Designing a minibinder against a glutaredoxin family protein

This site poses a two-part chemical problem. One part is largely nonpolar, and a binder must cover it with side chains of complementary shape. The other presents loop backbone, whose polar groups need hydrogen-bond partners once water is displaced. The target is a glutaredoxin family protein, and the binder is a 93-residue minibinder. Nothing here is measured in a laboratory: the structures and the effects of mutations are all computed.

Target sequence: MADKNVTVYSTQTCPYCKMVKEFLKENGVAFKEVDVAADPKEAEALVARTGQMGVPQIDIDGDVVVGFDKDKLKKKLGL

Starting binder: SEEEEEEEEITEEDIEEFEEFIEEYERIVERMEDSPPHVQPIPIEVYIELVREGRMSLRRFKKYLRNSPKRFSKKEAEEILRELEEFLRELRQ

Folding the sequences together gives this model.
């Protein structure tokens, strides 16, 4: 069981963001949250980095999964 | 580096190019099929405010918007289009 550095970029009203967070909690994965609607600097940095204006985006040790993609998340998290 | 210079960086040429981009974006949205999205757009007003403040150029804004339509629902893309048209009207006042 390897600890991963996981950050979830989200907004408060995003249903897929809620699903990602529930998925991570159910699988015992610790994560940080960044609310990109509440902090424009974070929204700017994220889109400059990934080219994507949508949430969720999940950074796993520097590797970003865009969207709630359960299969990709399982693979990158070793689940 | 002055805030006034940042406000003056949007030129008439920039506004014309933004209008052309909105027309391009509209054609993309018209051709979109309804598919389930895996993402929700960050409220586009967040990025529009960055452009108003001079923190993001219209060029970068257009670049990021071009990458987006495949990931959103058609309804969400149509809402974004309406907000872009409203911003264009603002720029032309």
């Amino acid at each position: 069981m390897a600890d991963k550095n996981v950050t979830v970029y989200s907004t408060q009203t995003c249903p897929y963001c809620k699903m990602v967070k529930e998925f991570l909690k159910e699988n015992g994965v610790a994560f940080k949250e960044v609310d990109v609607a509440a902090d424009p600097k974070e929204a700017e940095a994220l889109v400059a980095r990934t080219g994507q204006m949508g949430v969720p985006q999940i950074d796993i040790d520097g590797d970003v999964v865009v969207g709630f993609d359960k299969d990709k998340l399982k693979k990158k998290l070793g689940l | 580096s002055e805030e006034e210079e940042e406000e003056e960086e949007i030129t008439e040429e920039d506004i014309e190019e933004f209008e052309e981009f909105i027309e391009e974006y509209e054609r993309i949205v018209e051709r979109m099929e309804d598919s389930p999205p895996h993402v929700q757009p960050i409220p586009i007003e967040v990025y529009i405010e960055l452009v108003r403040e001079g923190r993001m150029s219209l060029r970068r804004f257009k670049k990021y918007l071009r990458n987006s339509p495949k990931r959103f629902s058609k309804k969400e893309a149509e809402e974004i289009l309406r907000e872009l048209e409203e911003f264009l009207r603002e720029l032309r006042q």

At the outset, the binder's loop from P37 to I42 makes backbone hydrogen bonds with target Y16, F68, V55 and M53. The binder's second and third helices surround target M53 and meet the target helix running through P40 to A48. Each variant is built on, and compared with, the best design so far, called the incumbent.

1. Predicted binding after I42F, R55L and Y64Q is far worse than that of the incumbent. Originally, binder I42 fits against target V36, M53, G54 and V55, R55 forms a salt bridge with target E44, and Y64 covers target V47, A48 and M53. The variant has no reliable docked structure. Added bulk, a lost charge and a lost ring are all plausible causes, which this variant cannot separate.

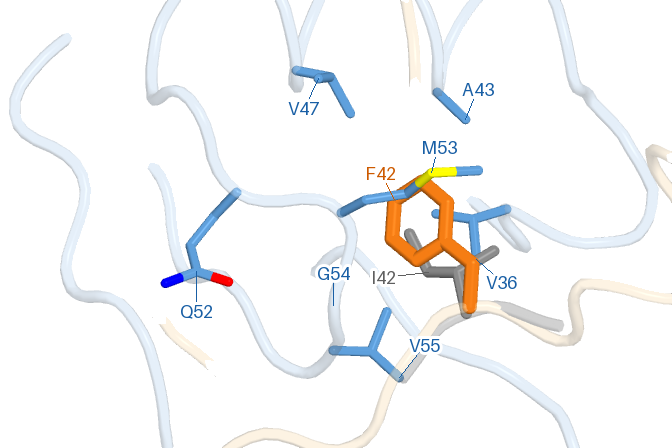
I42F beside target V36, M53, G54 and V55, with the old side chain gray, the new one orange and target residues blue. The close-ups each come from a single predicted structure, whose polar contacts are dashed; the text follows the consensus of the predictions, so the two can differ.

2. Modeling suggests that, upon I44L, the binder retains its affinity. Isoleucine at this second-helix position rests on target M53, whereas leucine only grazes it. Close contact here appears dispensable, but with no gain the incumbent stays.

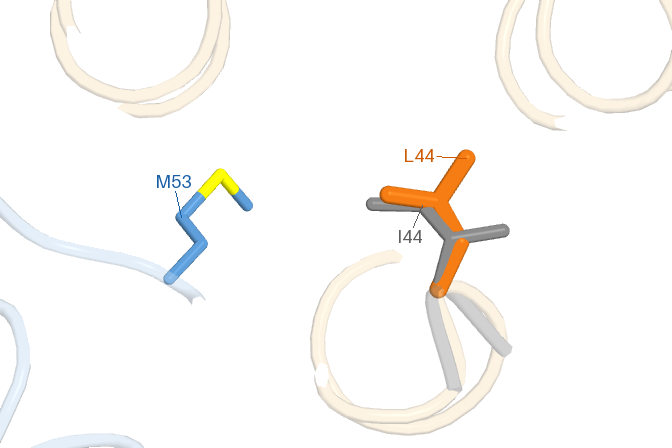
I44L beside target M53.

3. For this binder, Y47Q is predicted to hinder binding. The tyrosine spans target A43, V47 and M53, and with glutamine the complex becomes uncertain. A flexible, polar amide is probably a poor substitute for a broad ring on this nonpolar patch.

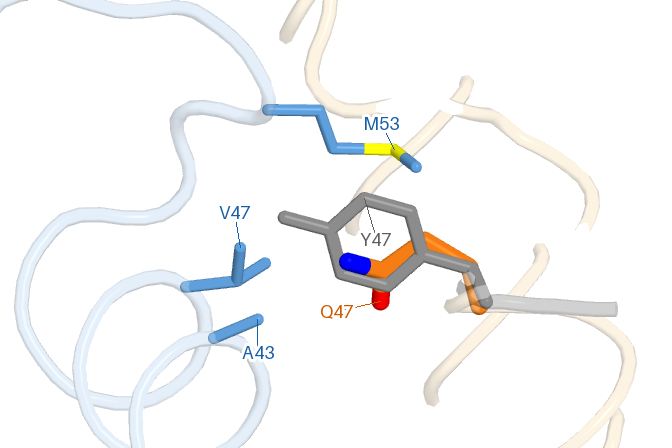
Y47Q with target A43, V47 and M53.

4. Next come Y47M, L50F and F72E, and the computed verdict is a large loss. Besides replacing the Y47 ring, they enlarge L50, which lies against target P40 and E44, and put a charge in place of F72, which covers target M53 and G54. No dependable binding geometry emerges, and the blame cannot be divided.

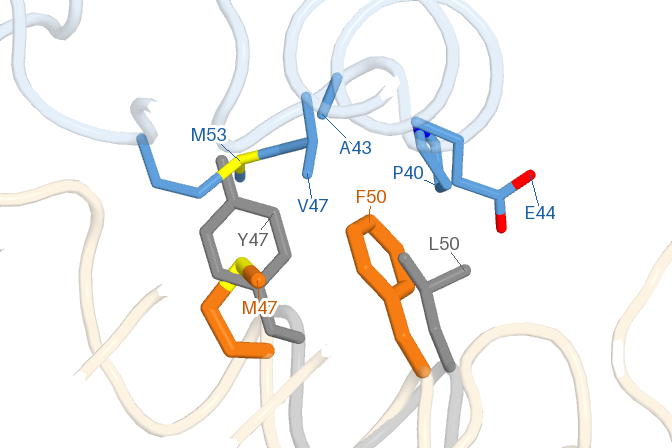
L50F and Y47M with target P40, A43, E44, V47 and M53.

5. Predicted binding after F61D is worse than that of the incumbent. F61 reaches from the third helix to target M53, while the aspartate variant has no clear placement. Burying a carboxylate beside methionine would cost hydration and offer no compensating charge.

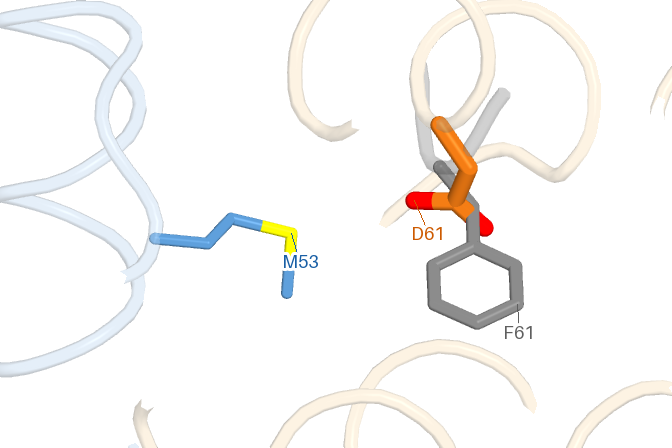
F61D beside target M53.

6. Modeling suggests that, upon L50Y, the binder loses much of its affinity. Leucine sits against target P40 and E44, and with tyrosine the docking is unresolved. There may be too little room for a ring against this helix, which would also fit the L50F in variant 4.

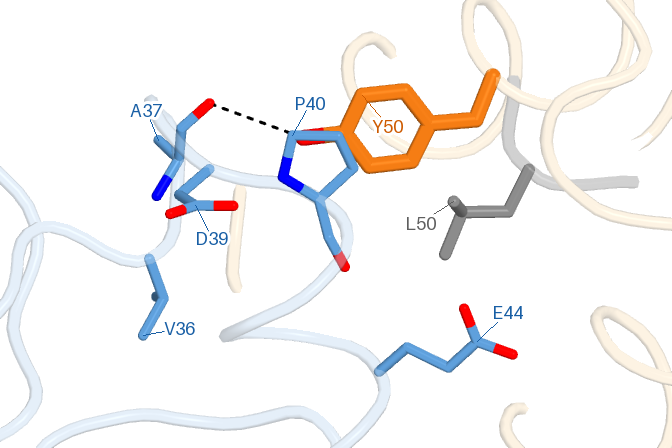
L50Y with target V36, A37, D39, P40 and E44.

7. For this binder, N67Y is expected to weaken binding. The third-helix asparagine only brushes target G51 and Q52, yet tyrosine leaves the whole complex in doubt. So light a contact does not explain the loss.

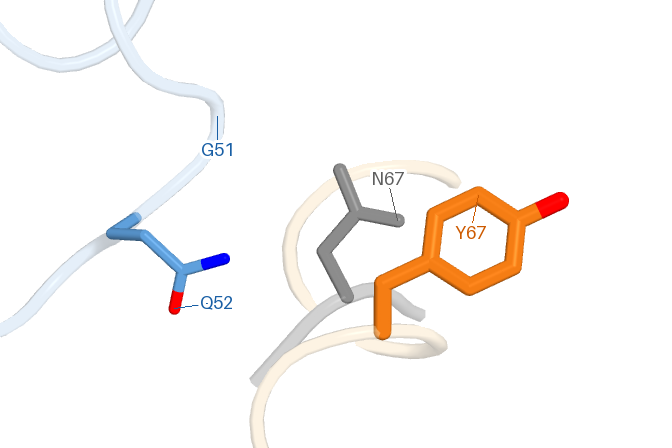
N67Y near target G51 and Q52.

8. For L65F, the computed verdict is a loss. L65 is another third-helix residue touching target M53, and the phenylalanine variant yields no trustworthy arrangement. Since both side chains are nonpolar, size or shape is the likely problem.

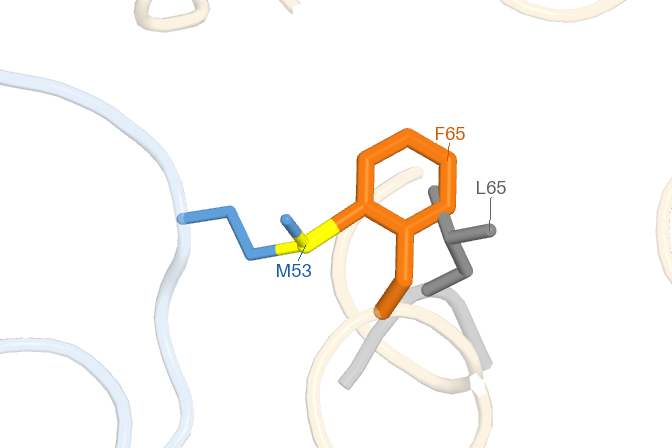
L65F beside target M53.

9. Predicted binding after Y64L falls below that of the incumbent. The third-helix tyrosine lies across target V47, A48 and M53, and its replacement cannot be placed with confidence. Leucine is hydrophobic but presumably lacks the reach and flat face of the ring.

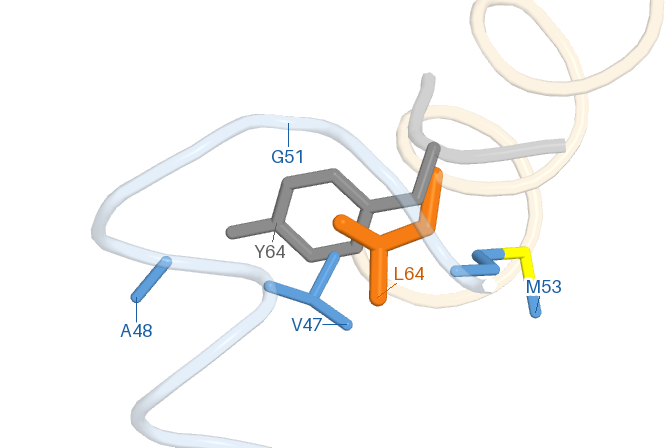
Y64L with target V47, A48, G51 and M53.

10. Modeling suggests that, upon L65K, affinity drops sharply. A charged side chain replaces the leucine against target M53, and no convincing complex results. Together with variant 8, this implies that the position needs both nonpolar character and a leucine-like shape.

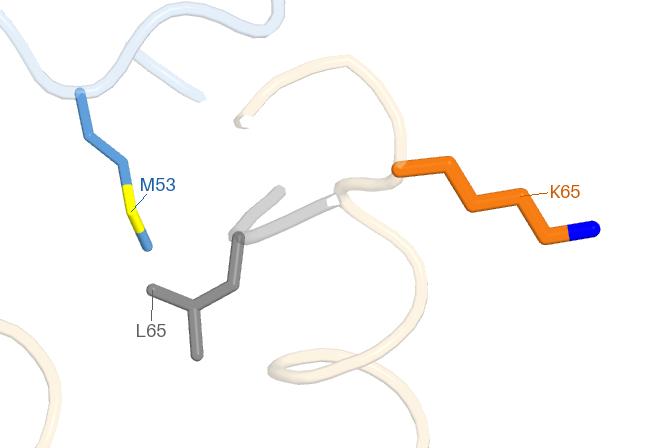
L65K beside target M53, with the variant laid onto the earlier design's pose.

11. For this binder, H38N is predicted to help binding greatly. The loop histidine makes only a backbone-to-backbone hydrogen bond with target F68. Asparagine keeps that bond, adds one from its side chain to the F68 backbone, and nestles against target G67 and F68. Its short amide seems well sized to reach the main chain, outweighing the loss of packing between binder R71 and target Q52. This variant becomes the incumbent.

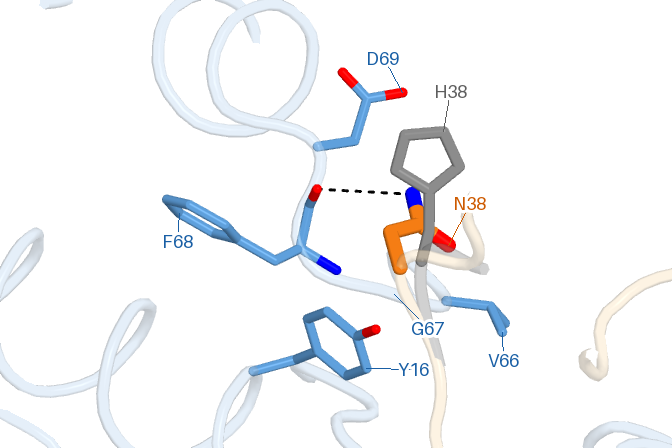
H38N with target Y16, V66, G67, F68 and D69.

12. For F61M, the computed verdict is a loss. Phenylalanine touches target M53, but methionine makes no persistent contact with the target. As aspartate also fares worse here, the rigid ring may be what holds this contact in place.

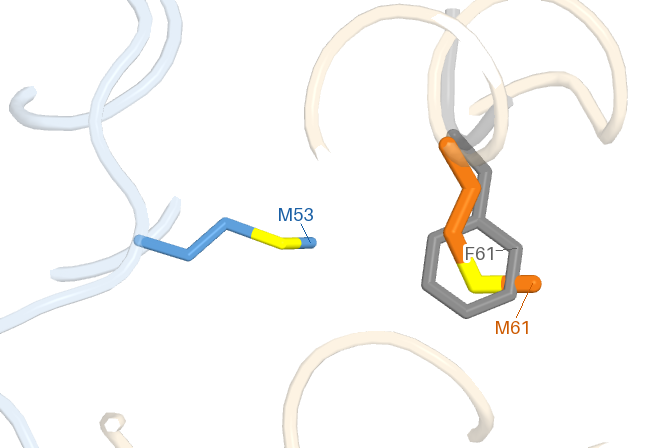
F61M beside target M53.

13. Predicted binding after P37S is better than that of the incumbent. In the incumbent, this loop proline both leans on target Y16 and hydrogen-bonds to it through the backbone. Serine keeps only the hydrogen bond, so the contacts do not account for the gain, though a less constrained loop may settle more easily. P37S is carried forward with H38N.

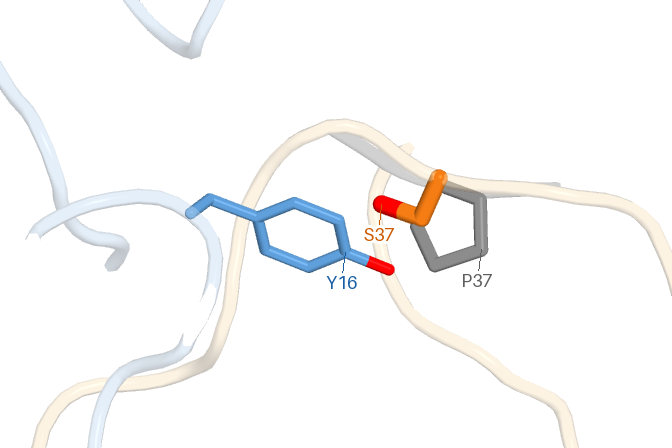
P37S beside target Y16.

14. Modeling suggests that, upon Y47V, Y64S and R71F, the binder loses a great deal of affinity. The smaller residues at 47 and 64 keep only target M53, giving up target A43, V47, A48 and G51. Phenylalanine at 71 loses the arginine's hydrogen bond to target Q52 and its contact with V66. Binder M56 now reaches target V47, but binder V39 and I42 slip off target V55, and I42 also leaves G54. The interface appears to loosen broadly, with no single mutation shown to be responsible.

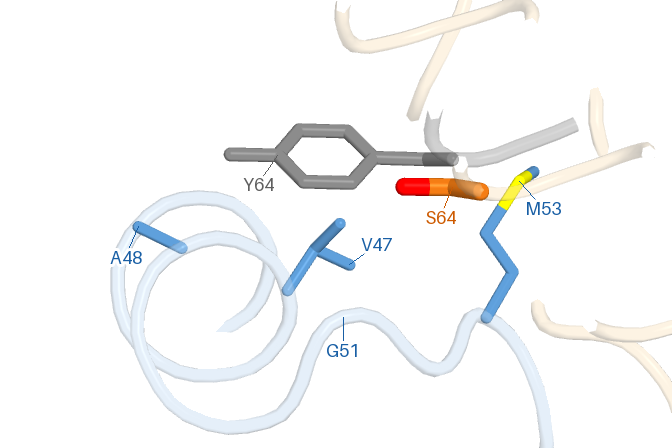
Y64S with target V47, A48, G51 and M53.

15. For the binder now carrying S37, F61M is predicted to hinder binding. Methionine again fails to keep the ring's contact with target M53, and this time binder I44 loses its contact with M53 too. F61 may therefore help to organize its neighbors.

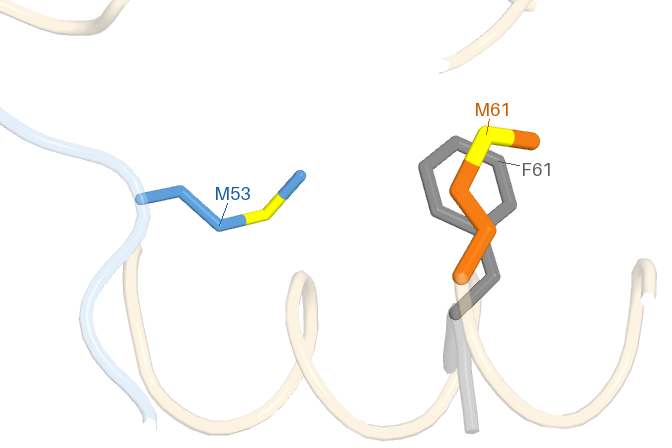
F61M beside target M53.

16. For Y64A, the computed verdict is a loss. Tyrosine covers target V47, A48, G51 and M53, whereas alanine reaches only M53. This single mutation supports the inference that the ring's breadth matters.

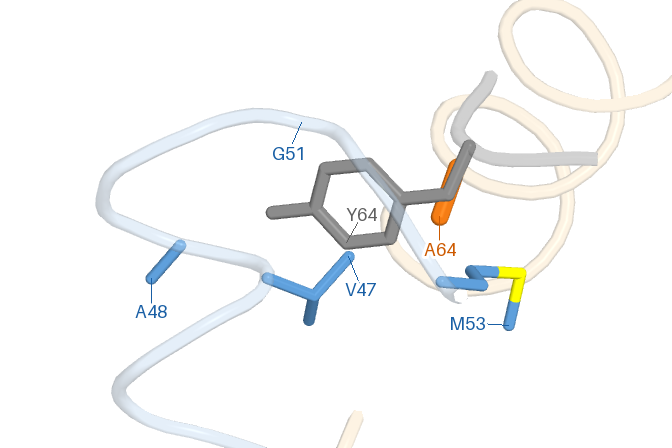
Y64A with target V47, A48, G51 and M53.

17. Predicted binding after I44M, E45R and L50A surpasses that of the incumbent. All three lie in the second helix. Methionine keeps the contact with target M53, alanine keeps the one with target E44, and neither residue at 45 steadily touches the target. Binder I42 gains a contact with target A43. Less bulk at 50 might let the binder sit closer, but no mutation can be credited alone. All three are carried forward.

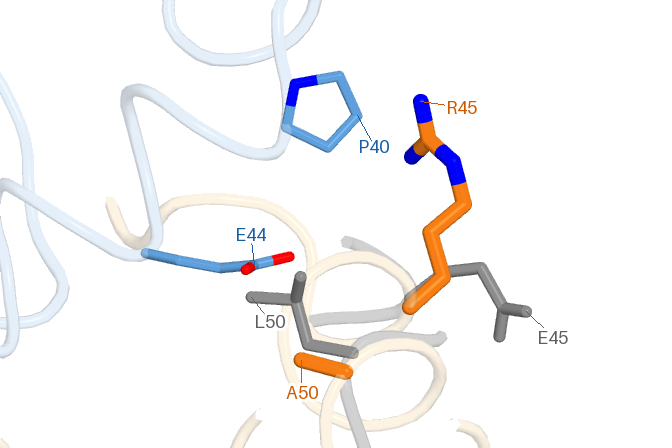
L50A and E45R with target P40 and E44.

18. Modeling suggests that, upon Y64A, this new incumbent loses affinity. Alanine once more retains target M53 and relinquishes V47, A48 and G51. The changes in the second helix apparently do not make up for the missing ring.

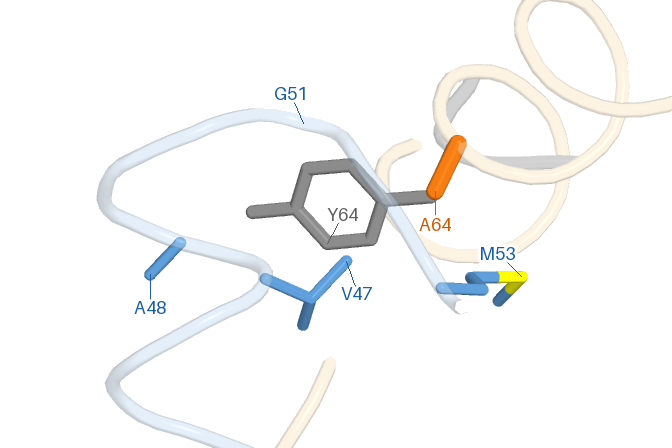
Y64A with target V47, A48, G51 and M53.

The best design overall is variant 17, carrying P37S, H38N, I44M, E45R and L50A. Its interface is modeled with confidence, and its predicted binding is far better than that of the starting design.

Final binder: SEEEEEEEEITEEDIEEFEEFIEEYERIVERMEDSPSNVQPIPMRVYIEAVREGRMSLRRFKKYLRNSPKRFSKKEAEEILRELEEFLRELRQ

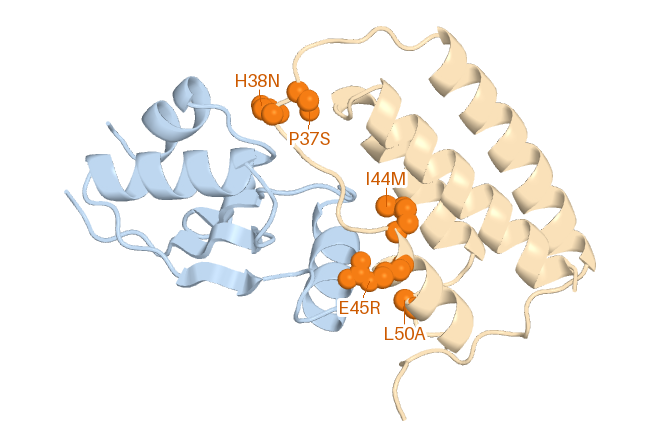
The whole final complex, with the target pale blue, the binder pale orange and side chains that differ from the start as orange spheres.

The predictions favor a nonpolar enclosure around target M53, built from binder I42, M44, Y47, F61, Y64, L65 and F72. Within it, they prefer tyrosines at 47 and 64 to cover the adjoining target helix, phenylalanine at 61 and leucine at 65, while 44 accepts several nonpolar side chains. Along the binder's loop, they favor serine at 37 and asparagine at 38, whose amide bonds to the backbone of target F68. The backbone bonds from binder Q40 and I42 persist, as does the salt bridge from binder R55 to target E44, although the side chains of I42, R55 and F72 are never tested singly. The predictions argue against charged or polar replacements around target M53, against shrinking its aromatic partners, and against rings at binder positions 50, 65 and 67.